# Mutating a nanobody against an MCR_0457 family protein

Target, an MCR_0457 family protein from Moraxellaceae (possibly one domain of it): MLQVISEMCPPMLNAKQRTNFAKAYNTELQNLMPTISEPKAAVQYLSTQTDYQQILNDTRQWLLSFPKADNQQMCFELAESGMGE

Starting nanobody, numbered sequentially along the chain: EVQLAESGGGLVEPGGSLRLSCAASGRTDGIEAMGWGRQAPGKQRELVATIFLFGSKMYVDSVKGRFTISRDNAKNTVYLQMNSLKPEDTAVYYCNARWDGFGGDSGESWGQGTQVTVSS

Predicted starting complex, target first:
Amino acid sequence: MLQVISEMCPPMLNAKQRTNFAKAYNTELQNLMPTISEPKAAVQYLSTQTDYQQILNDTRQWLLSFPKADNQQMCFELAESGMGE
Amino acid sequence: EVQLAESGGGLVEPGGSLRLSCAASGRTDGIEAMGWGRQAPGKQRELVATIFLFGSKMYVDSVKGRFTISRDNAKNTVYLQMNSLKPEDTAVYYCNARWDGFGGDSGESWGQGTQVTVSS
Repeated sequence: MLQVISEMCPPMLNAKQRTNFAKAYNTELQNLMPTISEPKAAVQYLSTQTDYQQILNDTRQWLLSFPKADNQQMCFELAESGMGE
Repeated sequence: EVQLAESGGGLVEPGGSLRLSCAASGRTDGIEAMGWGRQAPGKQRELVATIFLFGSKMYVDSVKGRFTISRDNAKNTVYLQMNSLKPEDTAVYYCNARWDGFGGDSGESWGQGTQVTVSS
């Protein structure tokens, strides 16, 4: 899910919001992988695996089943949470 | 394995209210969202509401303004406050949890369901 959000949100954001979004993304990724020393590298490896790609596709379809305005608001809220960091 | 336990269903008059609860137990690490779907007889299961780990909430248009999703401080229990209930809301309501997929686990799990009946 977090990876699908990282694909969907940046095109909806301005440059400042994208910087704050990147901070929020890193925080949430660390929360999901607290024992992994390099979470981004782990995700990069998983992105080459077919079963993980299917999970991302299913999640993408699920998020798209909600109104576009709700998805945009989610992206703004996540970027806003990164402002205080 | 995760276990999702729904409760709070029942019979209610139109315009009434119900509060559903879903407790997650077992392997809850990596859950990024929890929420609710519903299935009326003879229909496909549809999404109702979701709450993300980071606190954002989403609703389908048919329940906006009437239903509110929330979560406890431990983030293991989600609630669906259903107000202004209509006969069209009659369905089995299922708790849903979605994972990040980082551990190779499936991306989604559903509970056993709780019946909500809105009788005109």

All structures and binding changes here were predicted by computer, not measured in the lab.

## Trial 1: F54N+G107L

The binder's Phe54, in CDR2, packed against the target's Ile5, Met74 and Leu78, while Gly107, in CDR3, grazed target Ile55. After F54N+G107L, the binder was predicted to bind far more loosely, so the starting design remained the incumbent, the best so far. No reliable complex emerged. A small polar asparagine probably covered the hydrophobic patch poorly, though Leu107 may have shared the blame.

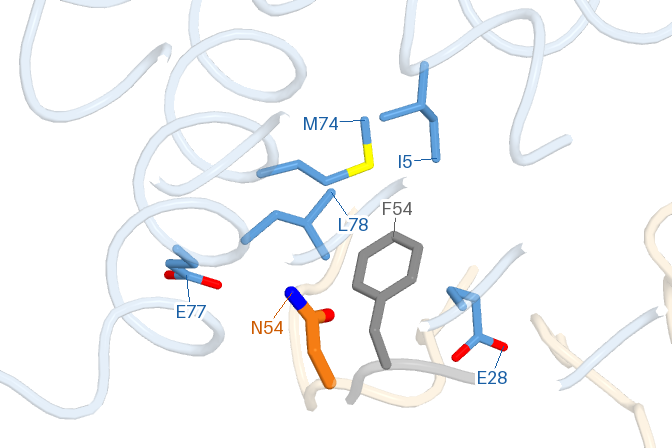
F54N near target Ile5, Met74 and Leu78, with the old side chain gray, the new one orange and target residues blue. Here and below, any dashes link polar atoms that lie close in one sampled model; only those that persist from model to model count as bonds in the text.

## Trial 2: R98V

Arg98, in CDR3, lay against the target's Met1 and Trp62. When evaluated, R98V gave much weaker predicted binding than the incumbent and was dropped. The model could not place the variant with confidence. Arginine can lay its long chain and flat, charged tip along a tryptophan ring, an arrangement valine presumably could not reproduce.

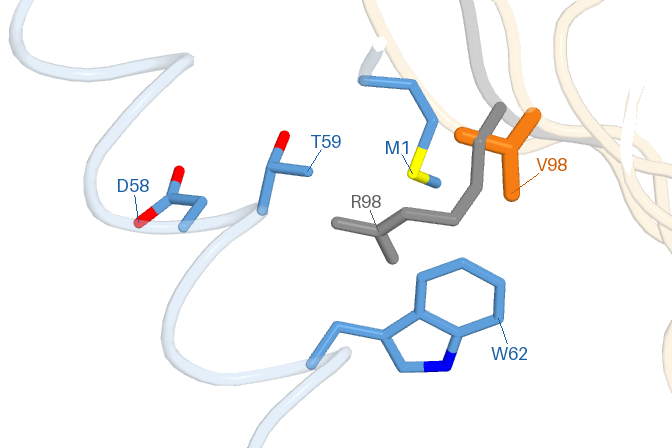
R98V with target Met1, Asp58, Thr59 and Trp62.

## Trial 3: L53S+G103Y

Leu53, in CDR2, only brushed the target's Glu28 and Leu32, and Gly103, in CDR3, made no lasting contact. L53S+G103Y was predicted to be affinity-enhancing and became the incumbent.

Ser53 hydrogen-bonded to target Glu28, and Tyr103 to the backbone of target Leu32. The binder's Asp100 also gained hydrogen bonds to target Tyr52 and the backbone of Met1 and Leu2. Both mutations gave an underused position a polar partner, so either or both could have helped.

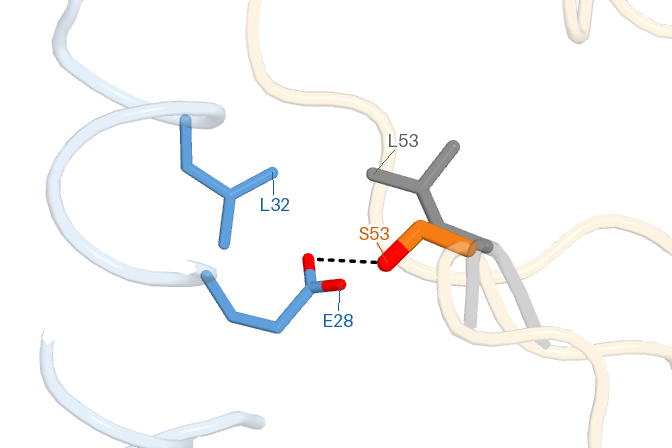
L53S with target Glu28 and Leu32.

## Trial 4: G107D

Gly107 made only glancing contact with target Ile55. The binder bearing G107D was expected to engage the target about as tightly as the incumbent, which stayed. Asp107 sat near the like-charged target Asp58, and binder Glu32 lost its hydrogen bond to the target's Met1 backbone. Neither seemed to cost much, suggesting that position 107 was peripheral.

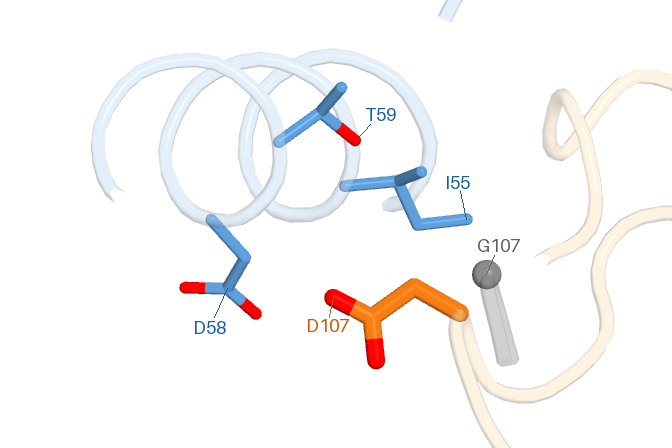
G107D with target Ile55, Asp58 and Thr59.

## Trial 5: F102Y+S106G

In CDR3, Phe102 nestled among the target's Leu29, Leu32, Met33, Val43, Leu46 and Tyr52, whereas Ser106 had no steady partner. After F102Y+S106G, the binder was predicted to bind tighter, and both mutations were kept.

Tyr102 retained target Leu32, Met33, Val43 and Leu46, and Gly106 skimmed Ile55. Binder Tyr103 traded its bond with the Leu32 backbone for one with target Thr35. Binder Asp100 left Leu2 and Tyr52 to pack on target Ile55 and bond to Thr59. The loop apparently settled into a better fit, but neither mutation could be credited alone.

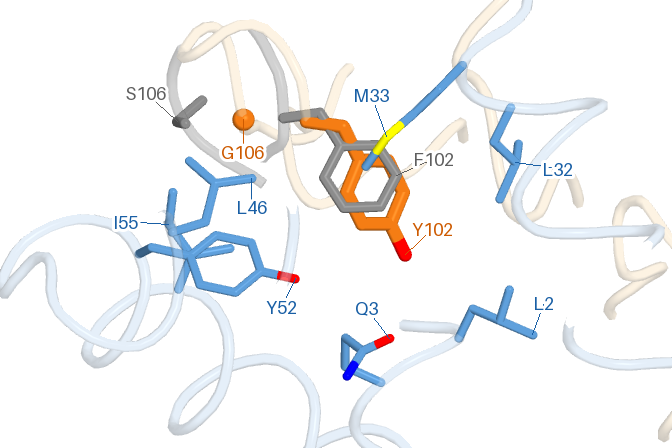
F102Y+S106G with target Leu32, Met33, Leu46, Tyr52 and Ile55.

## Trial 6: E32G

The binder's Glu32, in CDR1, hydrogen-bonded to the backbone of target Met1 and Leu2 and packed on Met1 and Leu32. On evaluation, E32G bound more strongly in the model and became the incumbent.

Gly32 hardly touched the target, but other binder residues adjusted. Asp100 gave up Ile55 and Thr59 and regained the Leu2 backbone, Asp29 packed on target Pro34, and Tyr103 bonded to the Thr35 backbone. Glu32 and Asp100 may have been competing for the start of the target chain. A side chain can make good contacts and still hinder its neighbors.

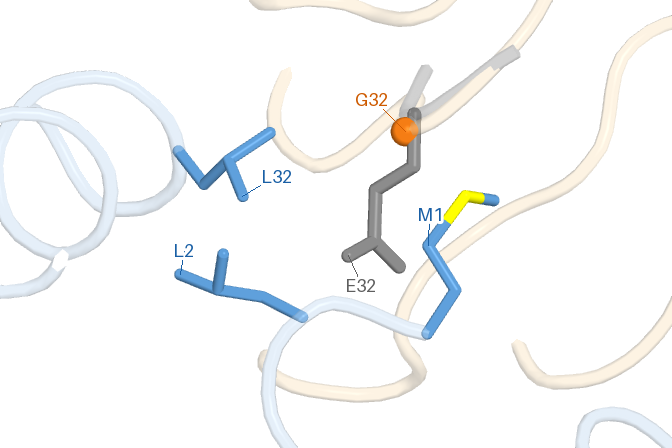
E32G with target Met1, Leu2 and Leu32.

## Trial 7: F54Y

Phe54 now rested against the target's Ile5, Glu28, Met74 and Leu78. F54Y was predicted to be strongly affinity-reducing and was discarded. No dependable binding geometry was found. Tyrosine adds only a hydroxyl, so this largely hydrophobic site probably lacked either room or a suitable partner for it.

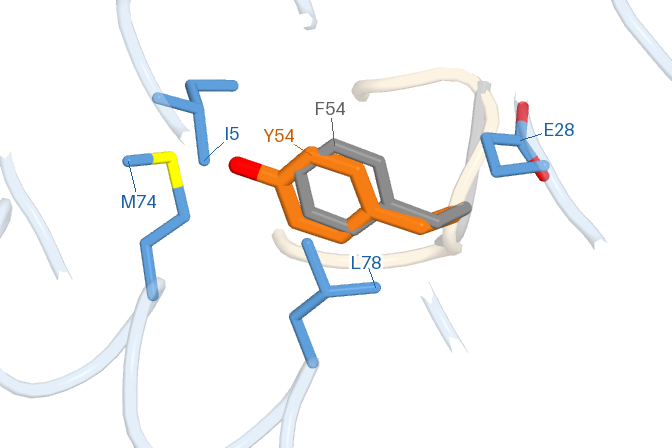
F54Y laid onto the earlier design's pose, with target Ile5, Glu28, Met74 and Leu78.

## Trial 8: R98F+D100N

Arg98 packed on target Trp62, while Asp100 packed on target Met1 and hydrogen-bonded to the backbone of Met1 and Leu2. The binder bearing R98F+D100N was predicted to engage the target far less tightly than the incumbent and was set aside.

Phe98 touched Met1 and Trp62, and Asn100 kept only the Met1 backbone bond. Binder Tyr102 lost target Leu29, Leu32 and Val43. Removing both charges may have unsettled CDR3, pulling its aromatic ring partly off the target.

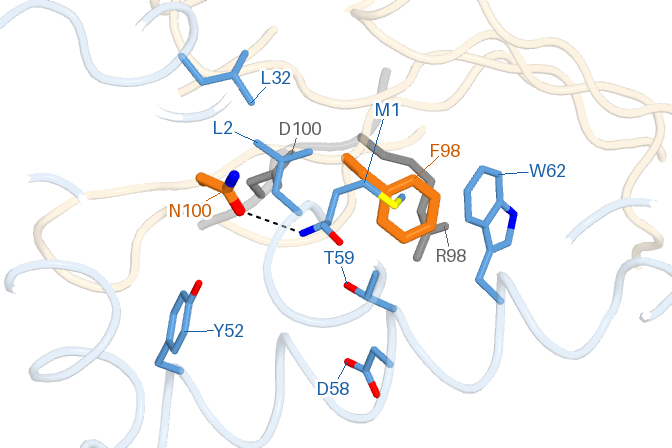
R98F+D100N with target Met1, Leu2, Asp58, Thr59 and Trp62.

## Trial 9: G30R

Gly30, in CDR1, formed a backbone-to-backbone hydrogen bond with target Leu32. After G30R, predicted binding was about as before, and the incumbent stood.

Arg30 packed on target Leu32 and Pro34, while binder Asp29 lost Pro34. Elsewhere, binder Thr50 and Val60 reached target Phe66 and the Tyr59 backbone bonded to Asp70, but binder Met58 lost Met74. The gains and losses seemed to cancel.

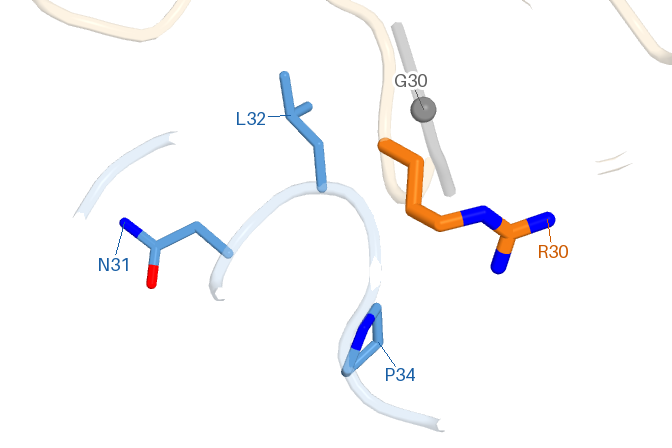
G30R with target Asn31, Leu32 and Pro34.

## Trial 10: D100N

Asp100 held the backbone of target Met1 and Leu2. Evaluated alone, D100N gave weaker predicted binding than the incumbent and was not kept.

Asn100 preserved those hydrogen bonds, yet binder Tyr103 lost target Met33 and the Thr35 backbone, and Asp29 lost Pro34. A carboxylate may suit the start of a chain better than a neutral amide does. The decline was milder than in trial 8, suggesting that R98F had done additional harm there.

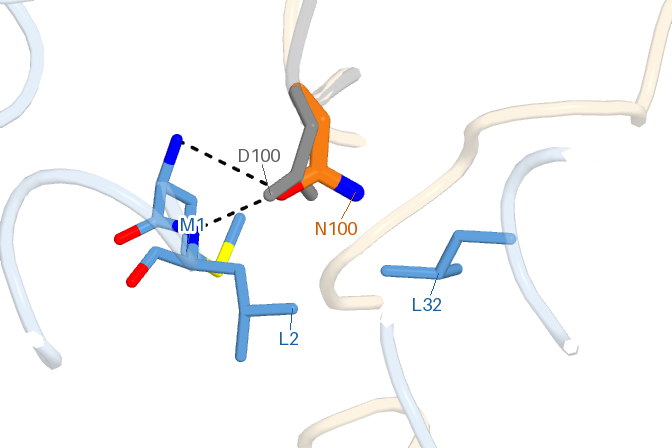
D100N with target Met1, Leu2 and Leu32.

## Trial 11: S53N+D100S

Ser53 hydrogen-bonded to target Glu28, and Asp100 to the Met1 and Leu2 backbone. S53N+D100S was predicted to be sharply affinity-reducing, leaving the incumbent in place. The complex could not be modelled with confidence. Serine lacks aspartate's charge and reach, and asparagine may have been too large at position 53, but their effects could not be separated.

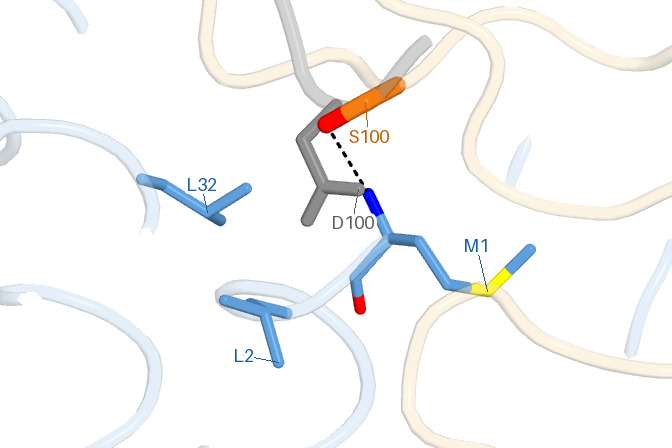
D100S with target Met1, Leu2 and Leu32.

## Trial 12: I31F+F54I

Ile31, in CDR1, grazed target Leu32, and Phe54 covered target Ile5, Glu28, Met74 and Leu78. The binder bearing I31F+F54I was expected to engage the target much less tightly than the incumbent and was dropped.

Phe31 still only grazed Leu32. Ile54 kept the patch except for Ile5, and new packing elsewhere on target Trp62 and Leu46 did not compensate. Although Phe31 may have contributed, the earlier trials also suggested that position 54 needed phenylalanine's shape as well as its hydrophobicity.

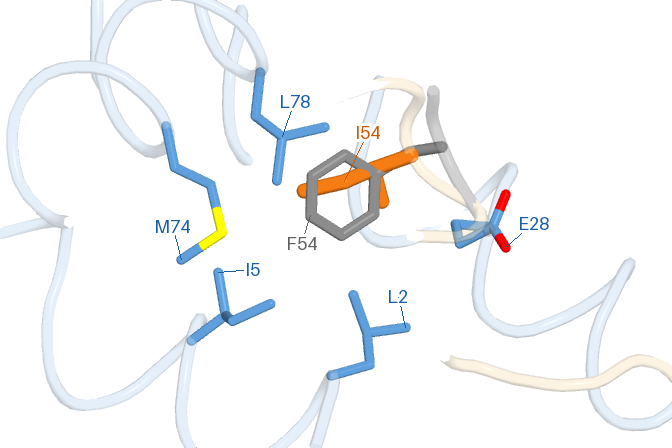
F54I with target Leu2, Ile5, Glu28, Met74 and Leu78.

## Trial 13: Y102G+Y103S

In the incumbent, Tyr102 hydrogen-bonded to target Gln3 and packed on Gln3, Leu29, Leu32, Met33, Val43 and Tyr52. Tyr103 packed on target Met33 and Ile36 and bonded to Thr35. After Y102G+Y103S, the binder was predicted to bind far more loosely, and the incumbent stayed.

Gly102 merely brushed target Met33, and Ser103 Leu46. Removing both rings probably left a broad hydrophobic surface uncovered, besides sacrificing the hydrogen bonds.

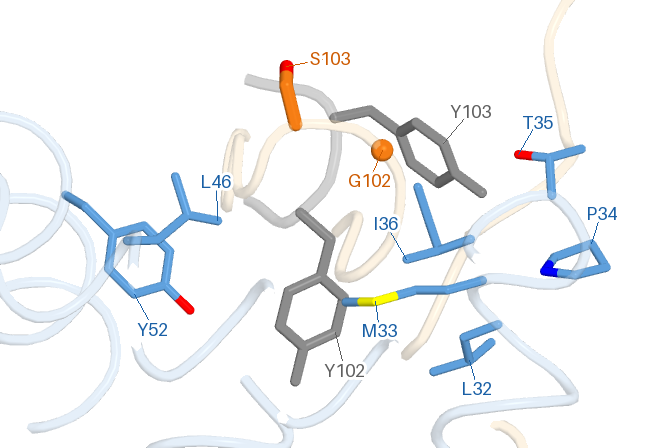
Y102G+Y103S with target Leu32, Met33, Thr35, Ile36 and Tyr52.

## Trial 14: Y59F+G106F

Tyr59, in CDR2, lightly touched target Asp70, as Gly106 did target Ile55. When evaluated, Y59F+G106F bound more weakly than the incumbent in the model and was discarded.

Phe59 remained marginal, near target Phe66, Pro67 and Asp70. Phe106 packed on target Tyr52 and Ile55, while binder Tyr102 lost Tyr52 and gained Leu46. The new ring may have displaced a useful contact, though a cost from Y59F could not be excluded.

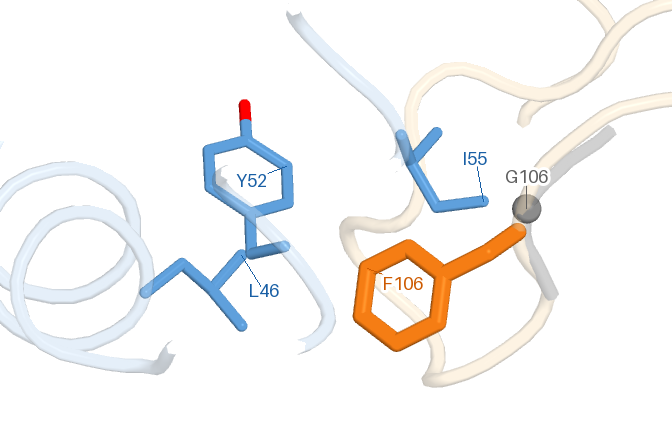
G106F with target Leu46, Tyr52 and Ile55.

## Trial 15: S56R+Y103T

Ser56, in CDR2, packed on target Met74 and hydrogen-bonded to Glu77, while Tyr103 held target Met33, Thr35 and Ile36. S56R+Y103T was predicted to be strongly affinity-reducing and was not carried forward.

Arg56 formed a salt bridge with Glu77, bonded to the target's Asp70 backbone and packed on Gln73 and Met74. However, binder Met58 lost Asp70, and Thr103 only skimmed target Leu32. Losing the tyrosine plausibly outweighed any benefit from the arginine, which was not tested alone.

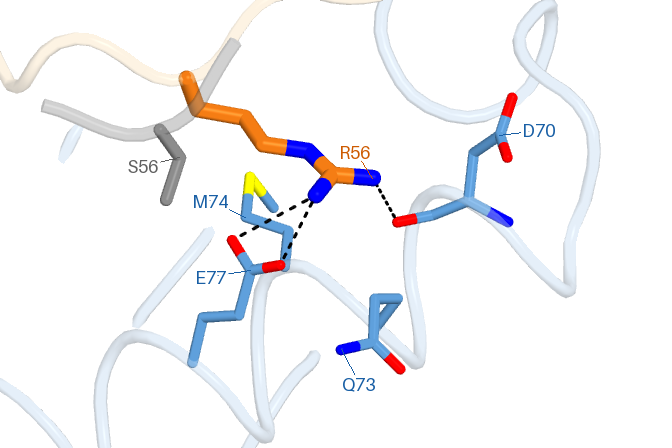
S56R with target Asp70, Gln73, Met74 and Glu77.

## Trial 16: S53Y

Ser53 offered its small hydroxyl to target Glu28. The binder bearing S53Y was predicted to engage the target far less tightly than the incumbent, which was retained.

Tyr53 still bonded to Glu28 and also packed on it and on target Met1. Meanwhile, binder Asp100 lost the Met1 backbone, Tyr102 lost target Tyr52, and Asp29 lost Pro34. The bulky ring probably crowded the area around Met1 and disturbed the neighboring loops.

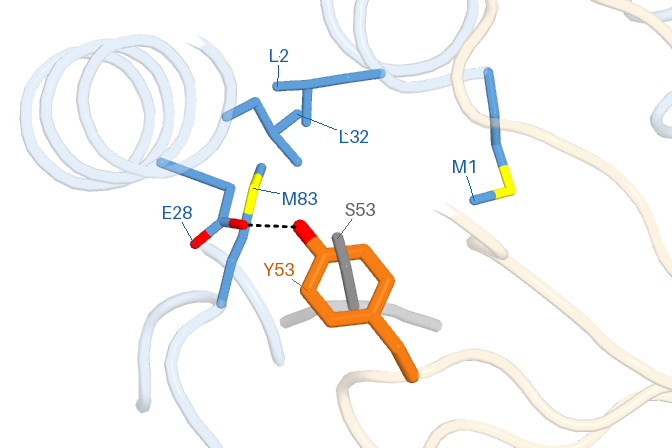
S53Y with target Met1, Leu2, Glu28, Leu32 and Met83.

## The resulting design

The best design came from trial 6 and carried E32G+L53S+F102Y+G103Y+S106G. It had a confidently modelled interface and was predicted to bind far better than the starting nanobody.

Final sequence: EVQLAESGGGLVEPGGSLRLSCAASGRTDGIGAMGWGRQAPGKQRELVATIFSFGSKMYVDSVKGRFTISRDNAKNTVYLQMNSLKPEDTAVYYCNARWDGYYGDGGESWGQGTQVTVSS

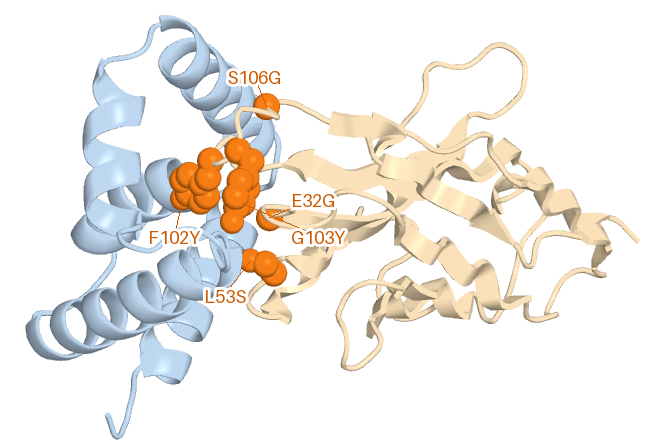
The whole final complex, with the target pale blue, the binder pale orange and side chains that differ from the start as orange spheres.

## What this target wants

The predictions favor aromatic side chains on two largely hydrophobic target surfaces. In CDR2, Phe54 covers target Ile5, Met74 and Leu78, and even tyrosine is a poor substitute. In CDR3, Tyr102 lies among target Leu29, Leu32, Met33 and Val43, while Tyr103 covers Met33 and Ile36 and bonds to Thr35. Binder Phe52, Met58 and Lys64, the last paired with target Asp70, also contribute contacts but were never varied.

Around these rings, the predictions favor Arg98 against target Trp62, an acidic Asp100 at the Met1 and Leu2 backbone, a small hydrogen-bond donor at position 53 facing Glu28, and glycine at position 32. Binder positions 30 and 107 each tolerated a charged residue without predicted gain.

They argue against replacing Phe54, stripping the CDR3 rings, neutralizing Arg98 or Asp100, and adding bulk at position 53 or possibly 106. A new contact appears worthwhile only when the established ones survive it.